A helical tyrosine, touched by all three CDRs of the starting nanobody (VHH), sat at the centre of this site on Enterocin A Immunity, surrounded by other aromatic side chains. Every structure and binding outcome here was computed, and none came from an experiment.

Target sequence: MLFTKNRKKRDEYYQQIDRIYNNDSIIISSKLREELLTSAKGLQKGDQISYLAFKLYPFVCDEVLKNKSDELISFKKYLEKTRWKYYWGSVVRA

Starting nanobody: EVQLVESGGGLVQPGRSLTLSCAASGFTSGDIVDGWYRQAPGKQRELVAAIIGDKTLYADSVKGRFTISRDNAKNSIYLQMNSLRPEDTALYYCARFIFNPYRGDKVYWGQGTQVTVSS

The two are predicted to dock like this:
């Protein structure tokens, strides 16, 4: 089974994490580093992107409050949009 | 802890309208999605409509006839039901979903209000 649209979104999610984790210009807390790896591992296991974004979002919000950078702010906005399906999926299945 | 109380159900003729209300109380933290569900005897509970912020979702069977709305000042959720049909007969429940990445997700249910559409 192939979901070409879903695979593009999965690749984008990985790239977003990679841009934060491997960017030497951004100083991030050890807690955010840990949560980024947890999220990437979840992605490799096939976890739903919207769920992963939902779980990661508060840690990025906390980091933006400590260390405002354009990269972290952009990542926060991406996660905010991406976590939408988690709410609807949960409500529909109730 | 959240408590939900539905009202506005009743017996109506096909083609008529009803407005259901759900009064919510209690403190919540997290993202809130409110919904209306219905369950007819012997059937599975099904989502009718849901709302988060300014976005809504409807079951196909009610699109164009039912409208969900939320009044944050009154902490109340409404379901306007127009052009009612006998197949809309069910016990209608209000539900509030709290999504919290730190503390976990929870759902609260009301007791339900009966809607009966019959000649």
């Amino acid at each position: 089974m192939l979901f070409t649209k879903n695979r593009k979104k999965r690749d984008e999610y990985y790239q977003q994490i990679d841009r934060i984790y491997n960017n030497d210009s951004i100083i991030i807390s050890s807690k955010l580093r840990e949560e980024l790896l947890t999220s990437a591992k979840g992605l490799q296991k096939g976890d739903q992107i919207s769920y992963l974004a939902f779980k990661l979002y508060p840690f990025v919000c906390d980091e933006v409050l400590k260390n405002k950078s354009d990269e972290l702010i952009s990542f926060k906005k991406y996660l905010e949009k991406t976590r939408w399906k988690y709410y609807w999926g949960s409500v529909v299945r109730a | 802890e959240v408590q939900l109380v539905e009202s506005g159900g009743g017996l109506v003729q096909p083609g008529r309208s009803l407005t259901l209300s759900c009064a919510a109380s209690g403190f919540t933290s997290g993202d809130i999605v409110d919904g209306w569900y219905r369950q007819a005897p012997g059937k599975q509970r099904e989502l009718v409509a849901a709302i988060i912020g300014d976005k809504t979702l409807y079951a196909d069977s009610v699109k164009g006839r039912f409208t969900i709305s939320r009044d944050n000042a009154k902490n109340s959720i409404y379901l306007q039901m127009n052009s009612l049909r006998p197949e809309d007969t069910a016990l209608y429940y209000c539900a509030r979903f709290i999504f919290n990445p730190y503390r976990g997700d929870k759902v609260y249910w009301g007791q339900g209000t009966q809607v009966t559409v019959s000649s």

Numbering runs sequentially along each chain, with no antibody scheme. Mutations were always in the binder, and each mutant was built on the running best and compared with it.

The first mutant combined Asp31Met in CDR1 with Phe99Thr in CDR3. Asp31 had formed a salt bridge with target Arg83 and a hydrogen bond to that central tyrosine, Tyr87, while Phe99 had nestled among target Phe54, Tyr86, Tyr87 and Ser90. This was one to drop, predicted to bind far worse. It could not be placed reliably on the target, so lost aromatic packing was only a plausible explanation.

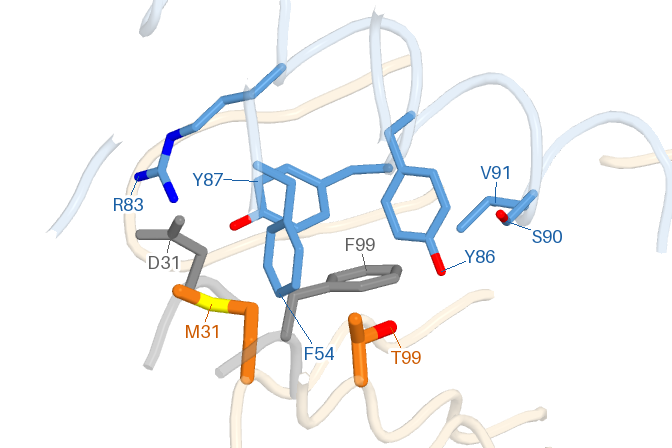
Phe99Thr and Asp31Met near target Phe54, Arg83 and Tyr87, with old side chains gray, new ones orange and target residues blue. These views use one predicted model apiece and draw its polar contacts as dashes; the text follows the consensus of the predictions, so the two can differ.

Ala50Phe and Ile52Trp changed CDR2, where Ala50 had touched target Trp88 and Ile52 had touched target Trp84, Tyr87 and Trp88. This mutant was predicted to bind much less tightly than the running best. No dependable complex emerged, perhaps because two added rings could not fit against an already bulky surface.

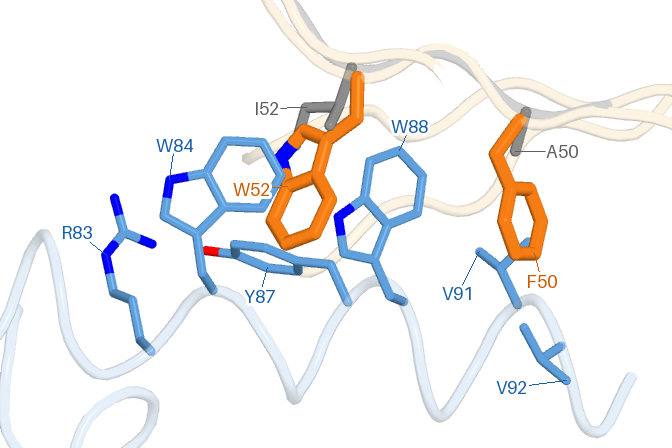
Ile52Trp and Ala50Phe, laid onto the earlier design's pose, near target Trp84, Tyr87 and Trp88.

Val33Phe came with Thr56Val. Val33 in CDR1 had rested on target Tyr87 and Val91, and Thr56 in CDR2 had grazed target Trp88. The prediction classed the pair as affinity-preserving. Phe33 additionally reached target Trp84 and Trp88, while Val56 had no lasting partner. The extra contacts brought no evident benefit, and the starting design stayed.

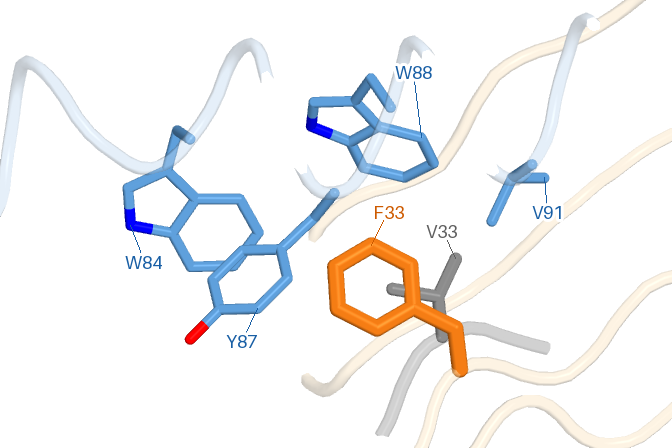
Val33Phe with target Trp84, Tyr87, Trp88 and Val91.

Phe99Leu and Asn100Ser altered CDR3 neighbours, the first seated in the target's aromatic cluster and the second just brushing target Phe54. When modelled, they appeared to impair binding. Leu99 kept target Phe54, Tyr87 and Ser90 but lost Tyr86, and Ser100 remained peripheral. Leucine probably filled this spot less well than a flat ring.

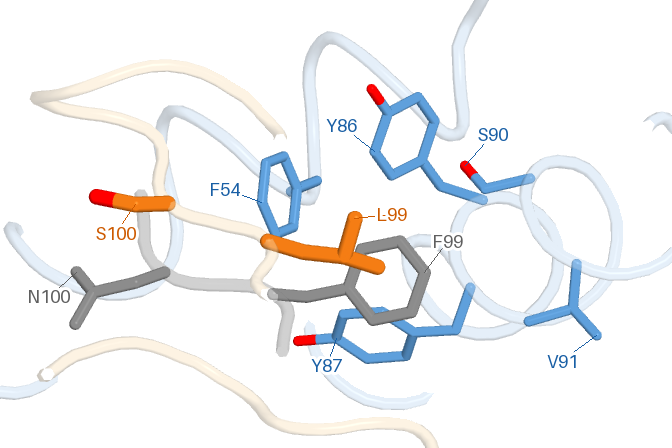
Phe99Leu and Asn100Ser with target Phe54, Tyr86, Tyr87 and Ser90.

Phe97Lys and Phe99Ile replaced both CDR3 phenylalanines, which had covered target Val91 and Ala94 and the cluster around target Tyr86, respectively. Computed binding was far weaker than that of the running best. There was no trustworthy arrangement to inspect, though adding a charge at a nonpolar patch while removing two rings was likely costly.

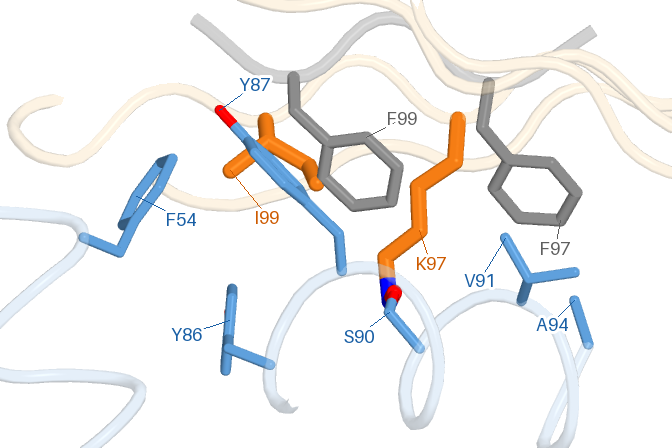
Phe99Ile and Phe97Lys with target Phe54, Tyr86, Val91 and Ala94.

Asp31Val was paired with Tyr102Ile. Asp31 had made polar contacts with target Arg83 and Tyr87, and Tyr102 in CDR3 had lain against target Pro58 and Phe59. Predicted binding improved, making this the running best. Val31 leaned on target Tyr87, and Ile102 held no steady contact. The shorter contact list did not explain the gain, although valine may have cost less to strip of water than aspartate.

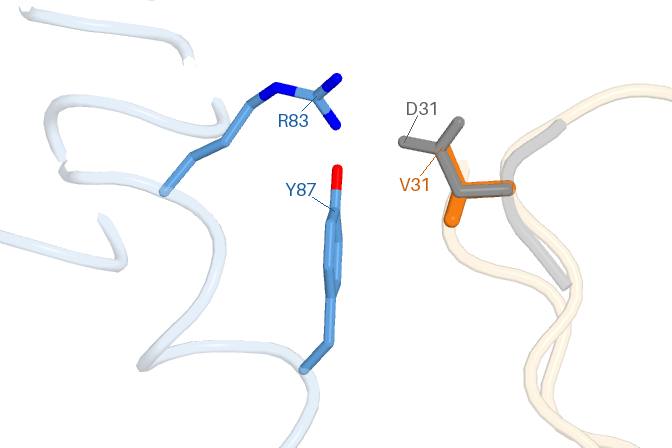
Asp31Val with target Arg83 and Tyr87.

Next came Ile52Gly and Gly104Ser. Ile52 had pressed against target Trp84, Tyr87 and Trp88, whereas Gly104 in CDR3 had no regular partner. This was a keeper, predicted to bind better, and both mutations were carried forward. Gly52 only skimmed the tryptophans and Ser104 stayed unengaged, but binder Val31 now reached target Trp84, and binder Val33 reached both Trp84 and Trp88. Removing a side chain may have let CDR1 settle closer.

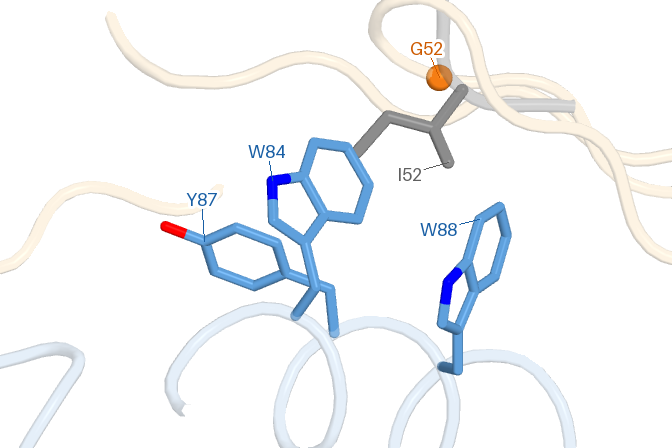
Ile52Gly with target Trp84, Tyr87 and Trp88.

Gly53Asp and Phe97Leu changed a CDR2 glycine that had grazed target Trp84 and the ring covering target Val91 and Ala94. The mutant was expected to bind less tightly than the running best. Asp53 met target Trp84 but sat near the like charge of target Glu80, Leu97 lost target Ala94, and binder Val31 lost target Trp84. Either repulsion or thinner packing could have been responsible.

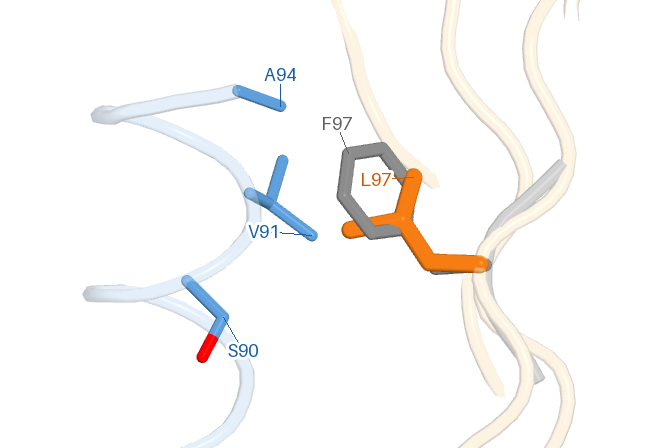
Phe97Leu with target Ser90, Val91 and Ala94.

Lys55Val accompanied Phe99Gln. The binder's Lys55, in CDR2, had by now lain along target Trp88, and Phe99 still occupied the aromatic cluster. The pair was computed to be strongly affinity-lowering. No convincing binding mode was found, but a polar amide seemed a poor substitute for a ring among rings.

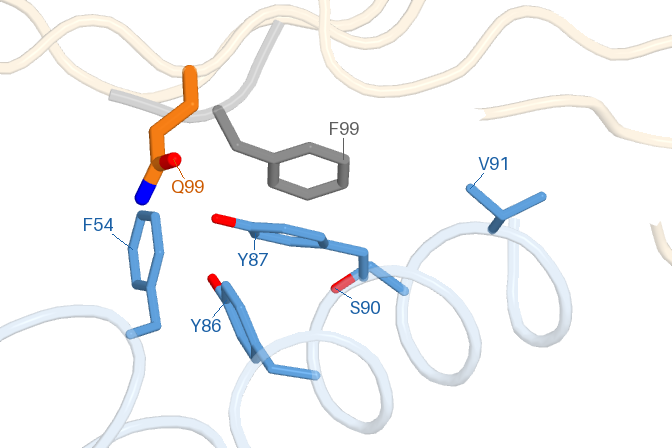
Phe99Gln, laid onto the earlier design's pose, near target Phe54, Tyr86 and Tyr87.

Phe97Met and Asp105Tyr both fell in CDR3. Phe97 had covered target Val91 and Ala94, while Asp105 had touched target Phe54 and hydrogen-bonded to target Tyr86. In the model, the combination appeared to impair binding severely. Met97 kept the old partners and added target Ser90, Tyr105 touched only Ser90, and binder Ala50 lost target Trp88. That distant loss suggested a shift in how the nanobody sat.

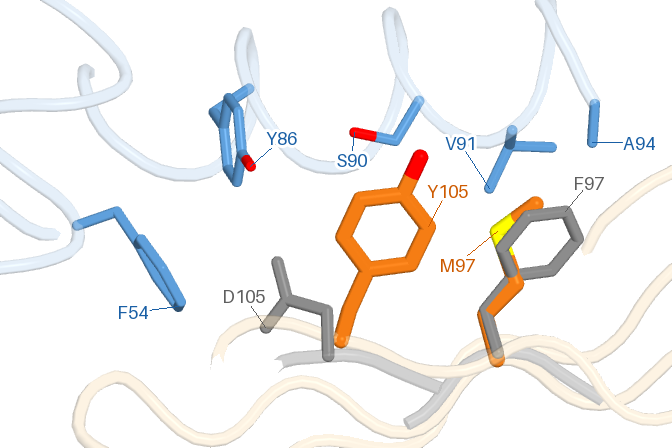
Phe97Met and Asp105Tyr with target Phe54, Tyr86, Ser90 and Val91.

Thr56Phe was tried with Pro101Met. Thr56 had lacked a steady partner, but Pro101 in CDR3 had fitted against target Phe54, Lys55 and Pro58, with a backbone hydrogen bond to that lysine. Predicted binding was much weaker than that of the running best. Met101 retained only target Pro58, and Phe56 scarcely reached target Trp88. Proline's rigid ring may have held the loop in shape for those contacts.

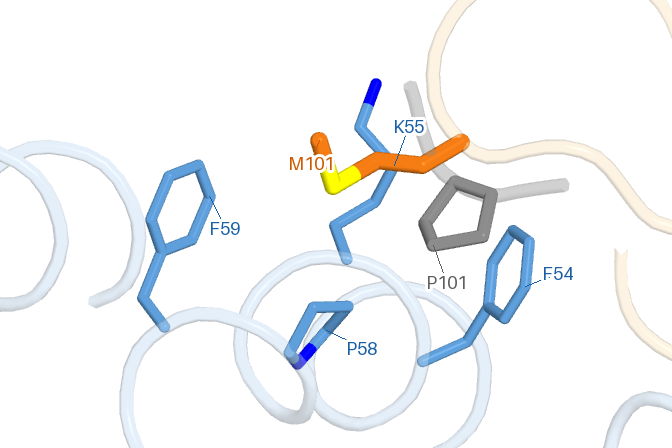
Pro101Met with target Phe54, Lys55, Pro58 and Phe59.

Lys55Arg and Asn100Asp replaced the binder lysine resting on target Trp88 and the asparagine brushing target Phe54. Computed binding was essentially unchanged, and neither mutation was kept. Arg55 spanned target Trp84 and Trp88, while Asp100 remained marginal. Both positions seemed to tolerate a side chain of similar shape.

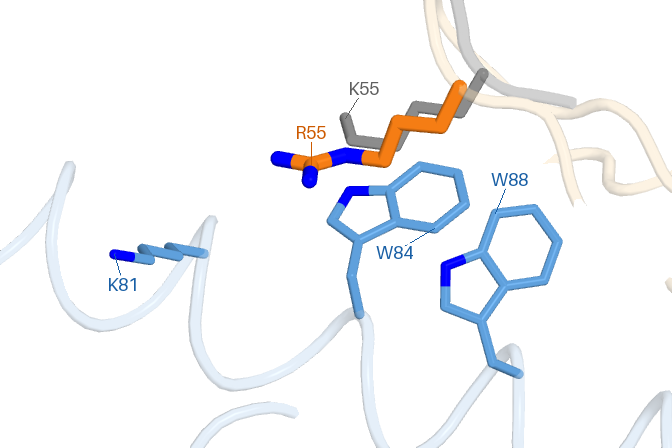
Binder Lys55Arg with target Lys81, Trp84 and Trp88.

Asn100Ser returned alongside Asp105Glu. Asn100 had skimmed target Phe54, and Asp105 had contacted that ring and bonded to target Tyr86. The mutant was dropped, with worse predicted binding. Glu105 kept the hydrogen bond and lay against Tyr86 but lost Phe54, which Ser100 only grazed. Preserving the charge and the bond was not enough, possibly because the longer side chain fitted less well.

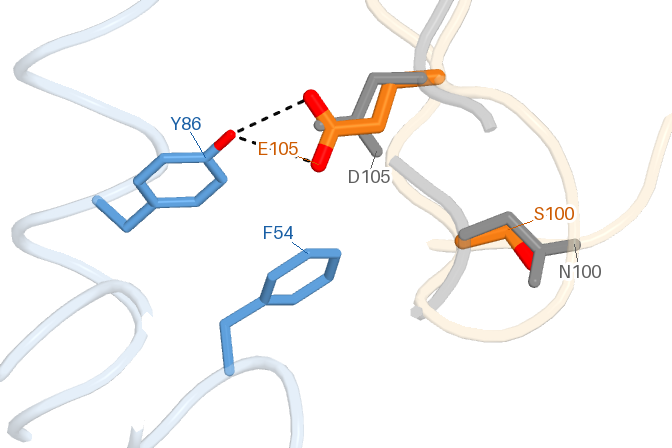
Asp105Glu and Asn100Ser with target Phe54 and Tyr86.

Asn100Trp and Asp105Phe put rings at the same two positions, which had faced target Phe54 and, for Asp105, Tyr86. This mutant was predicted to bind far less tightly than the running best. Trp100 hardly engaged, Phe105 touched target Ser90, and binder Pro101 lost target Phe54 and Lys55, including the backbone hydrogen bond. The added bulk probably displaced the loop.

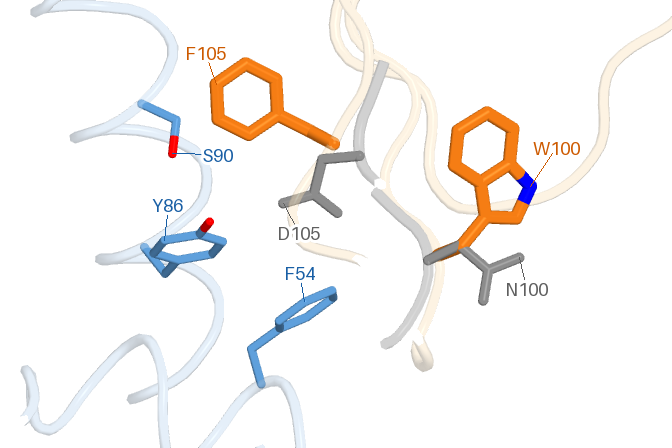
Asp105Phe and Asn100Trp with target Phe54, Tyr86 and Ser90.

Phe99Met and Asn100Pro changed the ring that had joined target Phe54, Tyr86, Tyr87 and Ser90, plus its neighbour at the edge of Phe54. The calculation marked them as sharply affinity-lowering. Met99 left the cluster for target Tyr51, Pro100 brushed target Tyr51 and Tyr87, and binder Pro101 again lost target Phe54 and Lys55. The missing ring, the constrained backbone or both may have redirected CDR3.

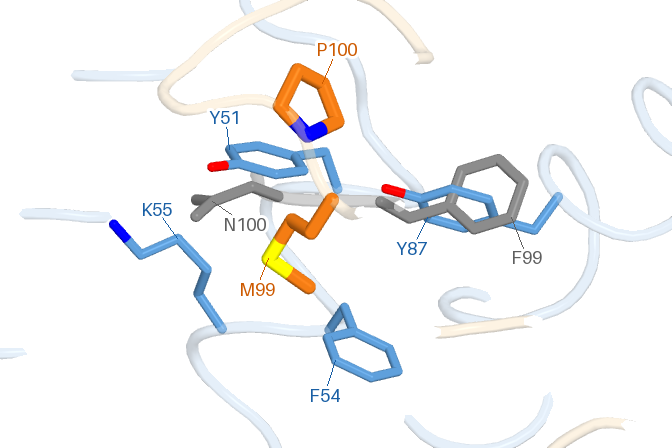
Phe99Met and Asn100Pro, with the old binder laid onto the new pose, near target Tyr51, Phe54, Lys55 and Tyr87.

Gly52Leu and Lys55Arg revisited CDR2, where Gly52 had lightly touched target Trp84 and Trp88 and the lysine had rested on Trp88. Modelling suggested that they impaired binding. Leu52 contacted target Trp84, Tyr87 and Trp88, and Arg55 contacted Trp84, but binder Val31 and Val33 lost their tryptophan contacts. This mirrored the Ile52Gly mutant, supporting the idea that bulk at position 52 held CDR1 away.

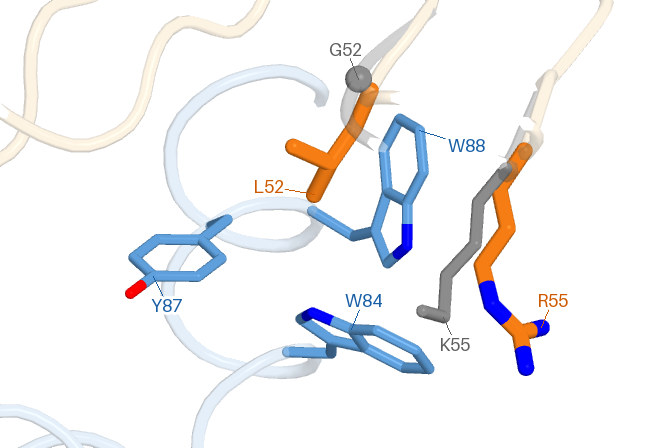
Gly52Leu and Lys55Arg with target Trp84, Tyr87 and Trp88.

Gly53Leu and Phe97Trp enlarged the glycine beside target Trp84 and the ring over target Val91 and Ala94. Expected binding was far weaker than that of the running best. Leu53 reached target Tyr87 and Trp97 added target Ser90, but binder Val31 and Val33 lost target Trp84, and binder Lys55 lost target Trp88. The new contacts apparently came at the expense of the fit around the tryptophans.

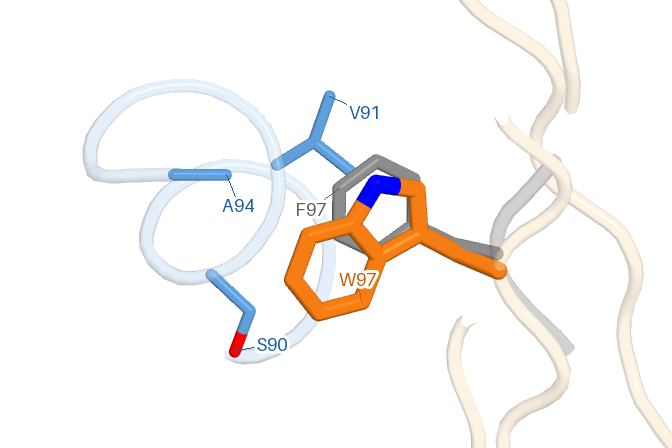
Phe97Trp with target Ser90, Val91 and Ala94.

Ile102Tyr, restoring the starting residue, came with Asp105Leu. Ile102 had only grazed target Phe59, while Asp105 had touched target Phe54 and bonded to target Tyr86. Binding improved in the prediction, and this became the running best. Tyr102 settled on target Pro58, and Leu105 just brushed target Ser90. The hydrogen bond was dispensable here, and the gain could have come from the tyrosine's packing, from removing a charge near the interface, or both.

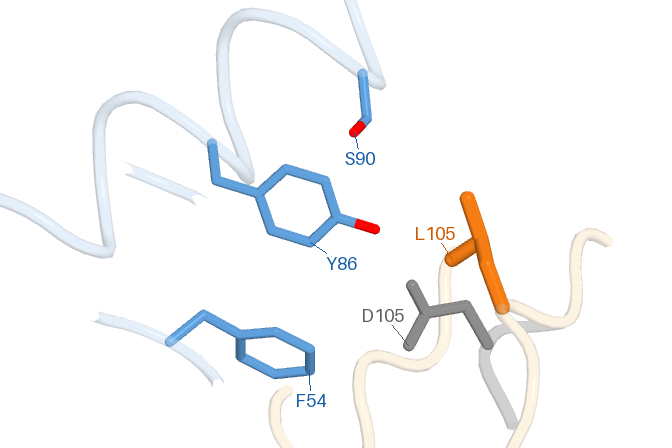
Asp105Leu with target Phe54, Tyr86 and Ser90.

Val31Ile was combined with Phe97Leu. Val31 had touched target Trp84 and Tyr87, and Phe97 had covered target Val91 and Ala94. The pair was set aside, predicted to bind worse. Ile31 kept only Tyr87, while Leu97 traded Ala94 for target Ser90. Both mutants carrying Leu97 thus lost Ala94, hinting that leucine lacked the reach, though neither tested it alone.

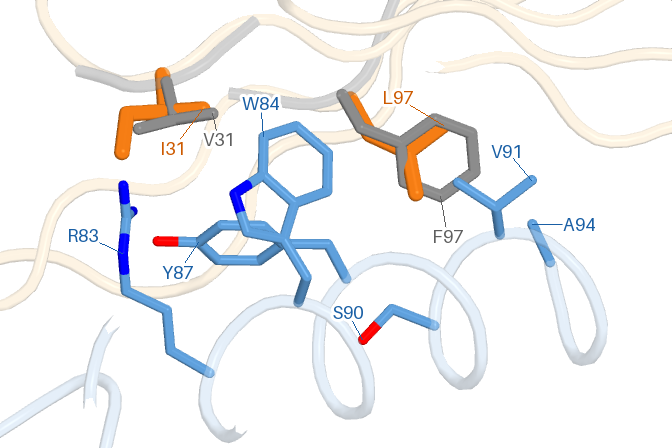
Phe97Leu and Val31Ile with target Trp84, Tyr87, Val91 and Ala94.

The overall best was the mutant that introduced Ile102Tyr and Asp105Leu. It differed from the start by Asp31Val, Ile52Gly, Gly104Ser and Asp105Leu, and was predicted to bind far better, with a confidently modelled interface.

Final sequence: EVQLVESGGGLVQPGRSLTLSCAASGFTSGVIVDGWYRQAPGKQRELVAAIGGDKTLYADSVKGRFTISRDNAKNSIYLQMNSLRPEDTALYYCARFIFNPYRSLKVYWGQGTQVTVSS

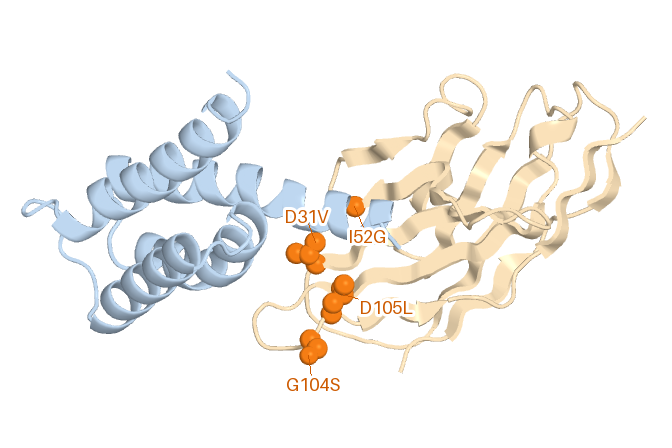
The whole final complex, with the target pale blue, the binder pale orange and side chains that differ from the start as orange spheres.

The predictions favored a closely fitted, mostly nonpolar face against this target's helices. In CDR3, that meant Phe99 among target Phe54, Tyr86, Tyr87 and Ser90, Phe97 over target Val91 and Ala94, Pro101 bonding through its backbone to target Lys55, and Tyr102 on target Pro58. Around target Trp84 and Trp88, they favored small binder residues (Val31, Val33, Ala50, Gly52 and Gly53), flanked by Leu57 and a long lysine or arginine at 55. Framework Tyr37, Leu47 and Trp109, never varied, covered the target's Val91 to Ala94 stretch.

Because mutations came in pairs, these individual preferences remained inferences. Still, every mutant that replaced binder Phe97, Phe99 or Pro101 lost predicted affinity, whereas the acidic side chains at binder positions 31 and 105 could be given up. The predictions favored keeping those three anchors and avoiding bulk at binder positions 52 and 53, an acid near target Glu80, and aromatic rings at binder position 105.